User: What does the starting design look like on its target, an L,D-TPase catalytic domain-containing protein from Alphaproteobacteria?

Target: MGRRFPCSIGKDGVTDRKREGDGKTPLGTHRFVGMLYRPDRLSPRQLPDWALPFGPSDLWSDDPRDPDYNLMVRAPHGFGHERLTRPDPMYDLILLTDWNWPFSVPGRGSAIFVHTWRRPRHGTAGCVGFARADLLWIANRIRHESRLIIRP

Starting 88-residue minibinder: SVHKKLIKLFEKFIKGMSYKEFRKEAKKLKKDFWDEMKEGYEKTGNIDYIPAIFIFRNLLYMAEDVQNIPSLKKEVKRIANLFKKLKV

Computed backbone of the complex, before any changes:
Amino acid sequence: MGRRFPCSIGKDGVTDRKREGDGKTPLGTHRFVGMLYRPDRLSPRQLPDWALPFGPSDLWSDDPRDPDYNLMVRAPHGFGHERLTRPDPMYDLILLTDWNWPFSVPGRGSAIFVHTWRRPRHGTAGCVGFARADLLWIANRIRHESRLIIRP
Amino acid sequence: SVHKKLIKLFEKFIKGMSYKEFRKEAKKLKKDFWDEMKEGYEKTGNIDYIPAIFIFRNLLYMAEDVQNIPSLKKEVKRIANLFKKLKV
């Protein structure tokens, strides 16, 4: 049944015209298409069996000029990217949505992650953030029919 | 299908195929797999075509890492079974 959790969204709100770097979360209904976790910080026993591990060499390309734009790539990588292994806990657990991924339109925005917030209700660059315990609860209840809905 | 060919290739890797030979064979199939998943998704809308690409790329990177961390072969086997179960 429904539970209510505090969350964070893009620091500049929501949009129906998402662009890379606009600080906004794209409106609409999104499906969950993957789950990544950091095995040095979370046991796979805490997660559903479809969660995939990542390590220090794993990057996410966010450069619209990259032929692999908006895909997981391996270090070293010659285009702009973010590192998935962070000193903070924000990416210890990541849910992937189907926004502009994997068949991406360059510049329309990188994939929208659902991850742990930097601090309660702290605005993001466009991703959706939850407290760690809440994110773990959500991750273990996602089904094929589950949706992330971003409304005005 | 390229999905079936890749399942067989990962099974060979798990059973002892060298990474060098595995990489050579996987490289031949990589573009064809991407094209097959894209076309399948465009034709059917079946969401499984999207995780298929992601799981395949994750498996390729993990297979490389087995060379330095042999215990990862168990995890490669687990994730290859997830890949096998996809309806693509």
């Amino acid at each position: 049944m429904g539970r209510r959790f505090p969350c964070s969204i893009g620091k500049d709100g929501v949009t129906d015209r998402k662009r890379e770097g606009d600080g906004k979360t794209p409106l609409g209904t999104h499906r969950f298409v993957g789950m990544l976790y950091r095995p040095d910080r979370l046991s796979p026993r805490q997660l559903p069996d479809w969660a995939l591990p990542f390590g220090p060499s794993d990057l996410w390309s966010d450069d619209p000029r990259d032929p692999d734009y908006n895909l997981m790539v391996r270090a070293p990588h010659g285009f702009g990217h973010e590192r998935l292994t962070r000193p903070d806990p924000m990416y210890d657990l990541i849910l992937l949505t189907d926004w502009n991924w994997p068949f991406s339109v360059p510049g329309r925005g990188s994939a929208i992650f659902v991850h742990t917030w930097r601090r309660p209700r702290h605005g993001t660059a466009g991703c959706v953030g939850f407290a760690r315990a809440d994110l773990l609860w959500i991750a273990n209840r996602i089904r094929h029919e589950s949706r992330l809905i971003i409304r005005p | 299908s390229v999905h079936k060919k890749l399942i067989k290739l990962f099974e060979k890797f798990i059973k002892g195929m060298s990474y060098k030979e595995f990489r050579k064979e996987a490289k031949k199939l990589k573009k064809d797999f991407w094209d097959e998943m894209k076309e399948g998704y465009e034709k059917t809308g079946n969401i499984d075509y999207i995780p298929a690409i992601f799981i395949f790329r994750n498996l390729l990177y993990m297979a490389e890492d087995v060379q330095n961390i042999p215990s990862l072969k168990k995890e490669v086997k687990r994730i290859a079974n997830l890949f096998k179960k996809l309806k693509v």

Reply: The binder's helix 3 runs across target strands and loops, from Val33 through Leu52 to Arg74. Helix 2 leans on the target's Phe103, and helix 4 meets the loop spanning its Asp49 to Pro53. Every structure here, and every gain, loss or tie, is computed rather than measured.

User: With that design as the baseline, is R78A bad news for binding?

Reply: Yes, the predicted loss is large. The binder's Arg78, in helix 4, hydrogen-bonds to the backbone of the target's Asp49 and Ala51. Alanine's side chain cannot, and the design finds no reliable pose.

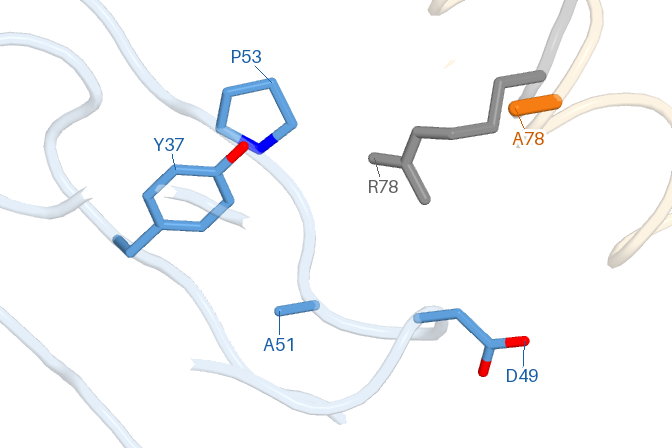
R78A near the target's Tyr37, Asp49, Ala51 and Pro53, with the old side chain gray, the new one orange and target residues blue. Each close-up shows one of several predicted models, with close polar atoms joined by dashes; the description keeps to bonds found in a majority of the models.

User: Does I50T weaken the interaction?

Reply: Yes, it is predicted to. In helix 3, the binder's Ile50 rests against the target's Val33, Trp101 and Pro102. Threonine, smaller and more polar, probably covers them less well, though its placement is uncertain.

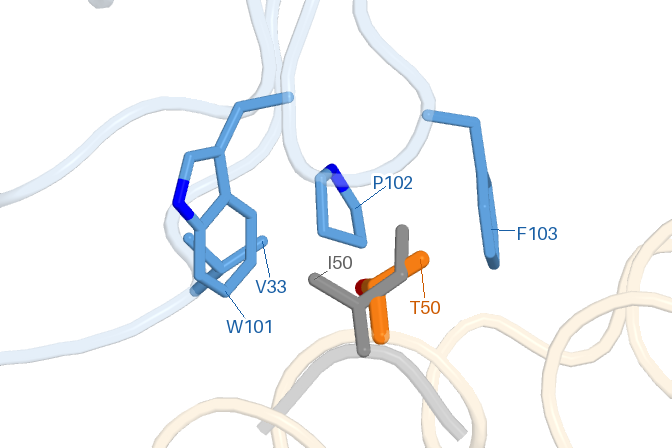
I50T with the target's Val33, Trp101, Pro102 and Phe103.

User: How would binding shift with Y61W?

Reply: It would likely weaken. The binder's Tyr61, in helix 3, lies against the target's Val73 and Arg74, hydrogen-bonding to Met72's backbone and, through its own backbone, to Arg74. Tryptophan may be too bulky, but no dependable pose confirms that.

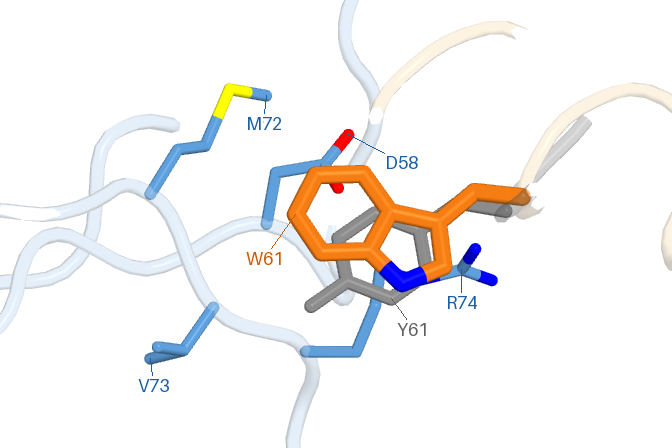
Y61W beside the target's Met72, Val73 and Arg74.

User: Is D65K harmful?

Reply: Yes, severely, by prediction. The binder's Asp65, in helix 3, forms a salt bridge with the target's Arg74. Lysine would set two positive charges together, and the docking becomes uncertain.

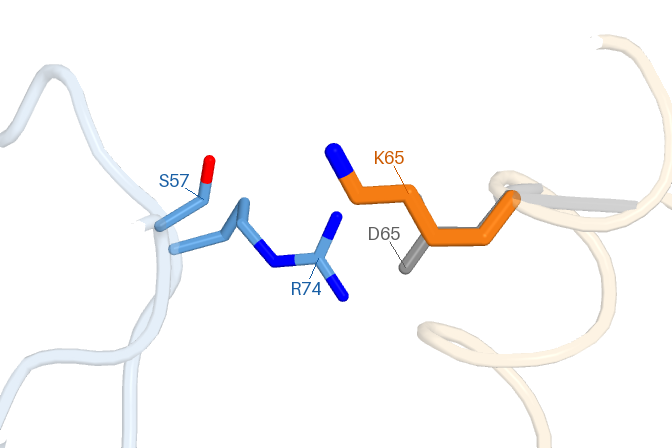
D65K laid onto the earlier design's pose, with the target's Ser57 and Arg74.

User: Does G45F loosen the complex?

Reply: Yes, in the prediction. The binder's Gly45 sits in a loop and only grazes the target's Arg31. The variant has no trustworthy pose, and contacts explain little; perhaps the loop needs glycine's flexibility.

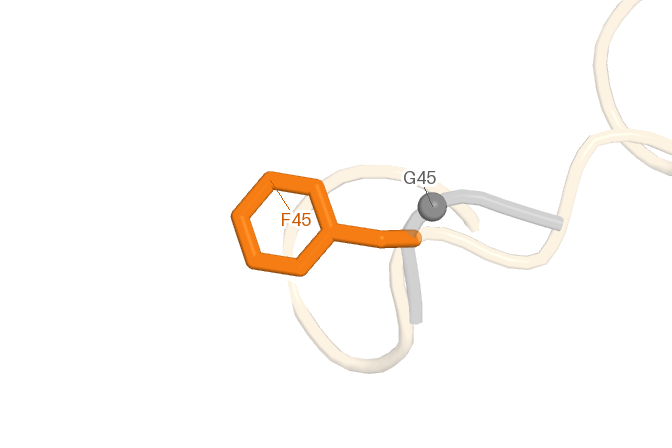
G45F, with no target residue close enough to draw.

User: What would D65A do to binding?

Reply: It would likely weaken it greatly, and the pose is again unresolved. Alanine removes the bridge to the target's Arg74 without adding repulsion, suggesting that the attraction itself matters.

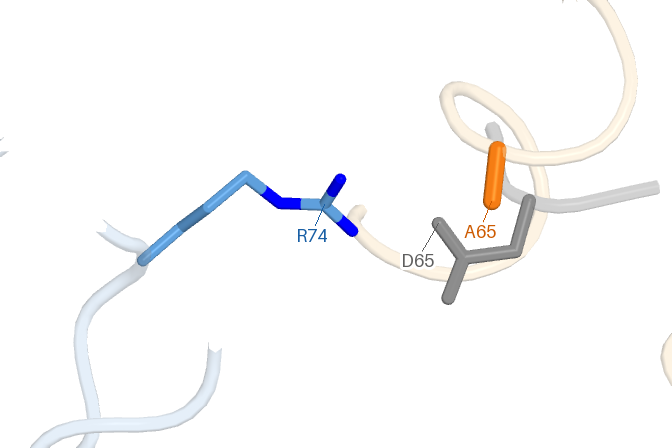
D65A with the target's Arg74.

User: Is Y61E a setback?

Reply: Yes, a predicted one, with no convincing pose. Glutamate could in principle pair with the target's Arg74, but it gives up the ring lying along Val73 and Arg74, which seems to count for more.

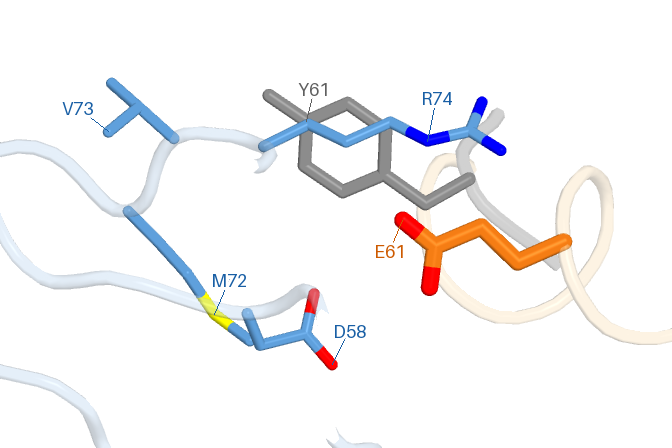
Y61E near the target's Asp58, Met72, Val73 and Arg74.

User: Does Y61F weaken the interaction?

Reply: No, the modelled interaction tightens, and this becomes the baseline. Without the hydroxyl, the hydrogen bond to the target's Met72 goes, but the ring now contacts Met72 alongside Val73 and Arg74, and the backbone bond to Arg74 survives. The binder's Ile50 also gains the target's Phe103, and its Ile53 gains Pro102. A nonpolar ring of this size apparently fits best.

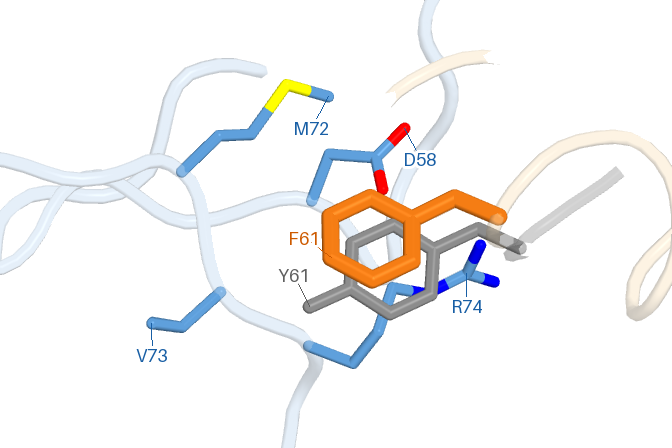
Y61F with the target's Asp58, Met72, Val73 and Arg74.

User: How would binding respond to E75Y?

Reply: It would likely weaken. The binder's Glu75, in helix 4, only brushes the target's Tyr37 and Pro53. Tyrosine settles against Pro39 and Pro53, and the binder's Ile79 picks up Pro53 too. However, the binder's Phe61 loses its backbone bond to the target's Arg74, which may outweigh the added packing.

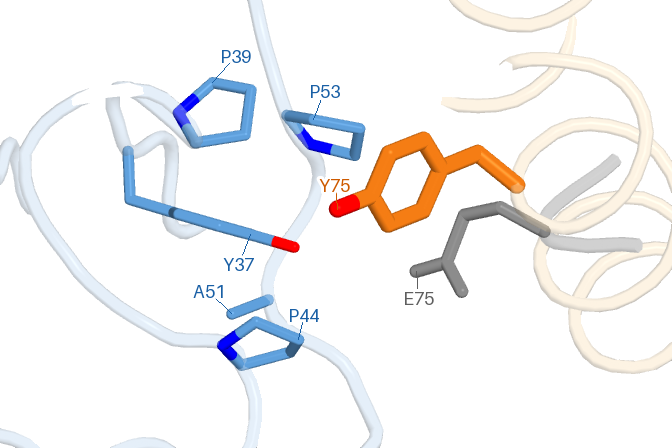
E75Y with the target's Tyr37, Pro39 and Pro53.

User: Is R78W bad news?

Reply: Yes, predicted binding drops sharply. In this baseline, the binder's Arg78 hydrogen-bonds to the backbone of the target's Asp49. Tryptophan merely leans on that residue, apparently a poor substitute.

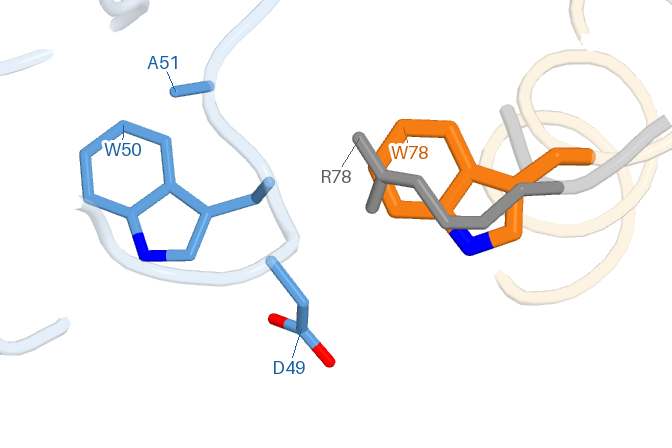
R78W beside the target's Asp49, Trp50 and Ala51.

User: Does R78I weaken the interaction?

Reply: Yes, greatly in the prediction, and no pose is credible. Isoleucine's side chain cannot bond to the target's Asp49 backbone. Together, the three substitutions suggest that this loop favors arginine's long reach and hydrogen-bond donors.

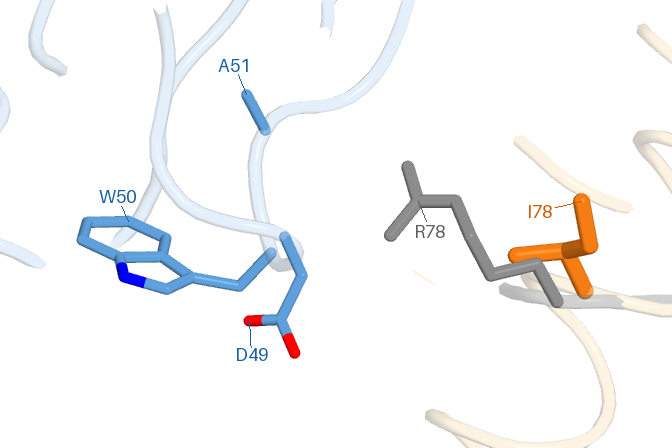
R78I with the target's Asp49, Trp50 and Ala51.

User: Which way would I50K move binding?

Reply: It would probably strengthen it, so the mutation joins Y61F in the baseline. Isoleucine contacts the target's Val33, Trp101, Pro102 and Phe103. Lysine keeps Val33 and Pro102 and reaches Asp98 to form a salt bridge. Unlike threonine, it offers a long hydrocarbon stem with a charged tip, which plausibly suits a greasy patch edged by an acid.

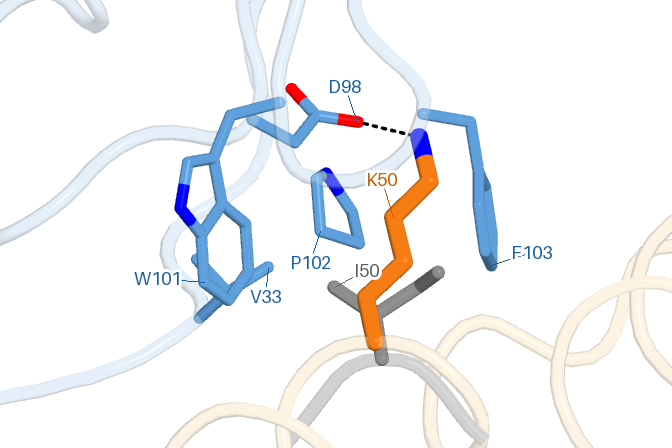
I50K with the target's Val33, Asp98, Trp101, Pro102 and Phe103.

User: Does W34L hurt?

Reply: Yes, predicted binding falls. The binder's Trp34, in helix 2, spans the target's Leu71, Pro102 and Phe103, while leucine just skims Phe103. A new salt bridge from the binder's Arg57 to the target's Asp68 apparently cannot replace that coverage.

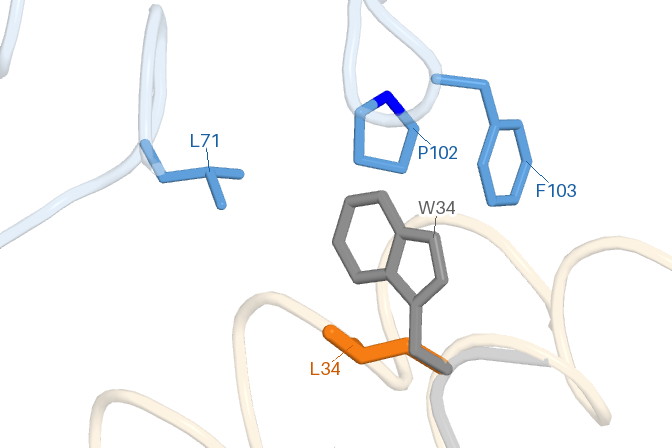
W34L with the target's Leu71, Pro102 and Phe103.

User: Does E75A weaken the interaction?

Reply: Yes, the predicted drop is steep. Alanine trades glutamate's glancing contacts for a faint one with the target's Leu52. Although the binder's Arg78 gains the target's Trp50, its Ile47 loses Val33 and His144, and its Phe61 loses the backbone bond to Arg74. The binder seems to shift, for reasons the local contacts leave unexplained.

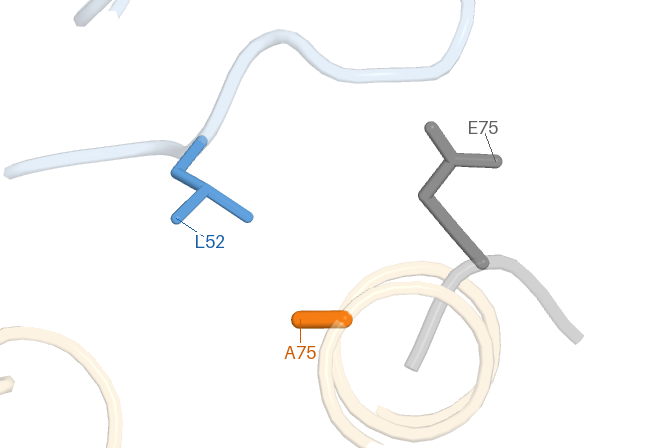
E75A, with the old binder laid onto the new pose, near the target's Leu52.

User: How would binding shift with E75D?

Reply: It would probably not shift, and the baseline keeps glutamate. Aspartate makes no lasting target contact, yet fares better than tyrosine or alanine. The negative charge may therefore matter more here than direct contact.

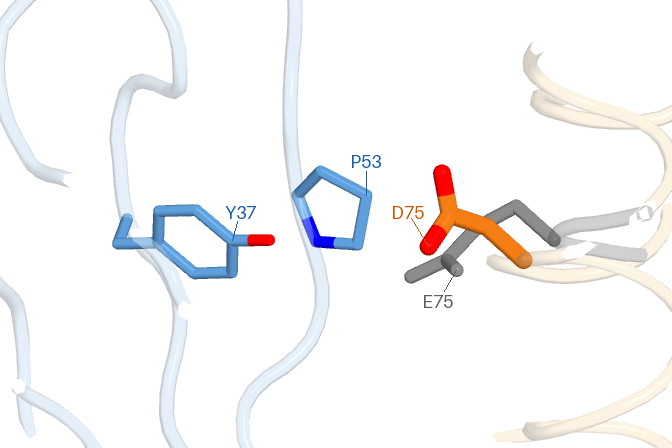
E75D with the target's Tyr37 and Pro53.

User: Is R57S bad for binding?

Reply: Yes, very, according to the prediction. The binder's Arg57, in helix 3, lies against the target's Leu71 and hydrogen-bonds to Met72's backbone. Serine is probably too short for either, and its pose is unreliable.

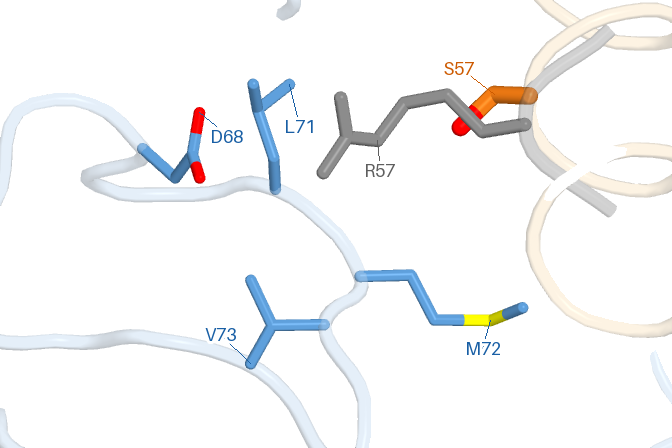
R57S laid onto the earlier design's pose, with the target's Asp68, Leu71, Met72 and Val73.

User: Does D65A weaken the current baseline?

Reply: Yes, the predicted loss is again large. Alanine keeps no stable target contact, so the salt bridge to the target's Arg74 disappears, as does the backbone bond from the binder's Phe61 to that arginine. Asp65 may hold Arg74 in place for both.

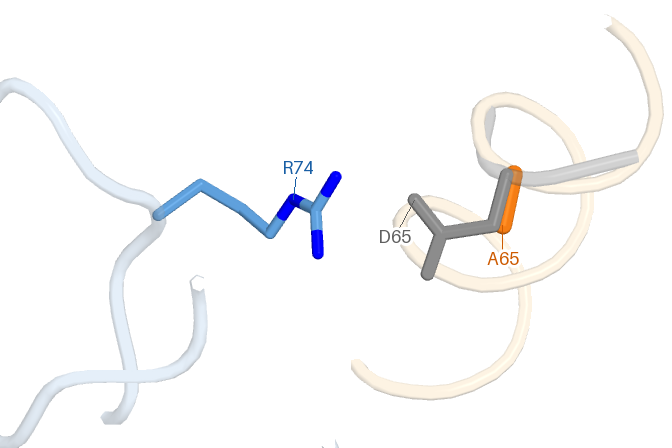
D65A beside the target's Arg74.

User: How would P51R affect binding?

Reply: It would probably strengthen it, and the mutation is kept. The binder's Pro51, in helix 3, contacts only the target's Val33. Arginine retains that, lies against His144 and hydrogen-bonds to it, including its backbone, and to the backbone of Phe32.

Nearby, the binder's Gly45 gains a backbone bond to the target's Arg31, its Lys50 bonds to Trp101's backbone, and its Ile47 exchanges His144 for Asp98. Arginine's long reach and multiple donors seem well matched to these exposed backbone groups.

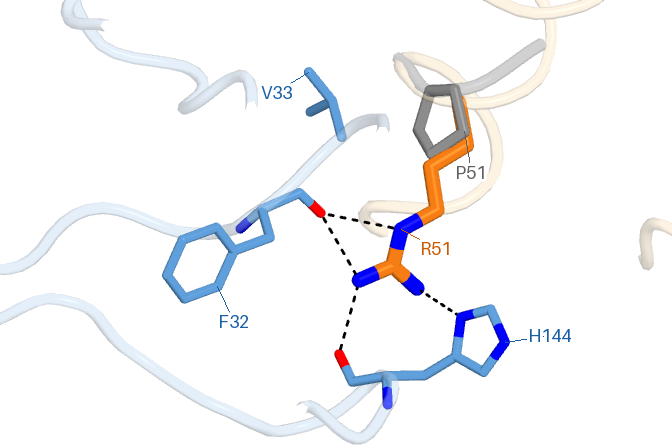
P51R with the target's Phe32, Val33 and His144.

User: Which design is best overall?

Reply: The one carrying I50K/P51R/Y61F. It is predicted to bind far better than the start, and its modelled interface is confident.

Final sequence: SVHKKLIKLFEKFIKGMSYKEFRKEAKKLKKDFWDEMKEGYEKTGNIDYKRAIFIFRNLLFMAEDVQNIPSLKKEVKRIANLFKKLKV

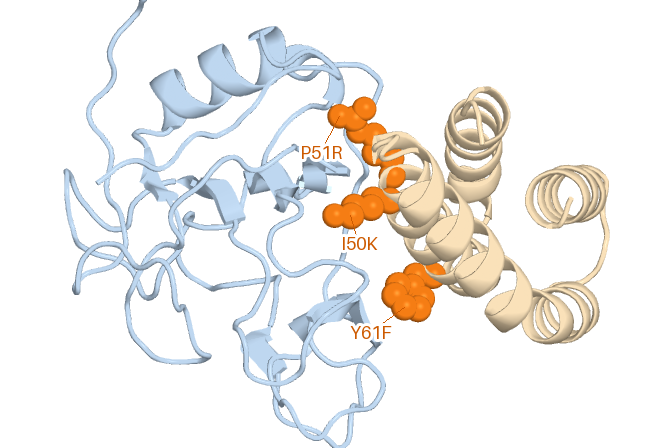
The final complex, with the target pale blue, the binder pale orange and side chains that differ from the start as orange spheres.

User: What does this target want from a binder?

Reply: The predictions favor long, positively charged side chains at binder positions 50, 51, 57 and 78. Lys50 pairs with the target's Asp98, while the three arginines bond to target backbone at Phe32 and His144, at Met72, and at Asp49 and Ala51, respectively. The target's Arg74 calls for the opposite charge, from the binder's Asp65 and from the untested Glu64.

They also favor aromatic cover: the binder's Phe61 along the target's Met72 to Arg74, and its Trp34 over Leu71, Pro102 and Phe103. The binder's Phe54 sits in a hydrophobic patch around the target's Leu36, Leu52 and Leu96, though it is untested too.

On the binder, the predictions argue against shortening Arg57 or Trp34, replacing Arg78 with a nonpolar residue, and neutralizing or reversing Asp65. They also disfavor threonine at 50 and tryptophan or glutamate at 61. Even lightly touching positions matter, with glycine preferred over phenylalanine at 45 and an acid favored at 75.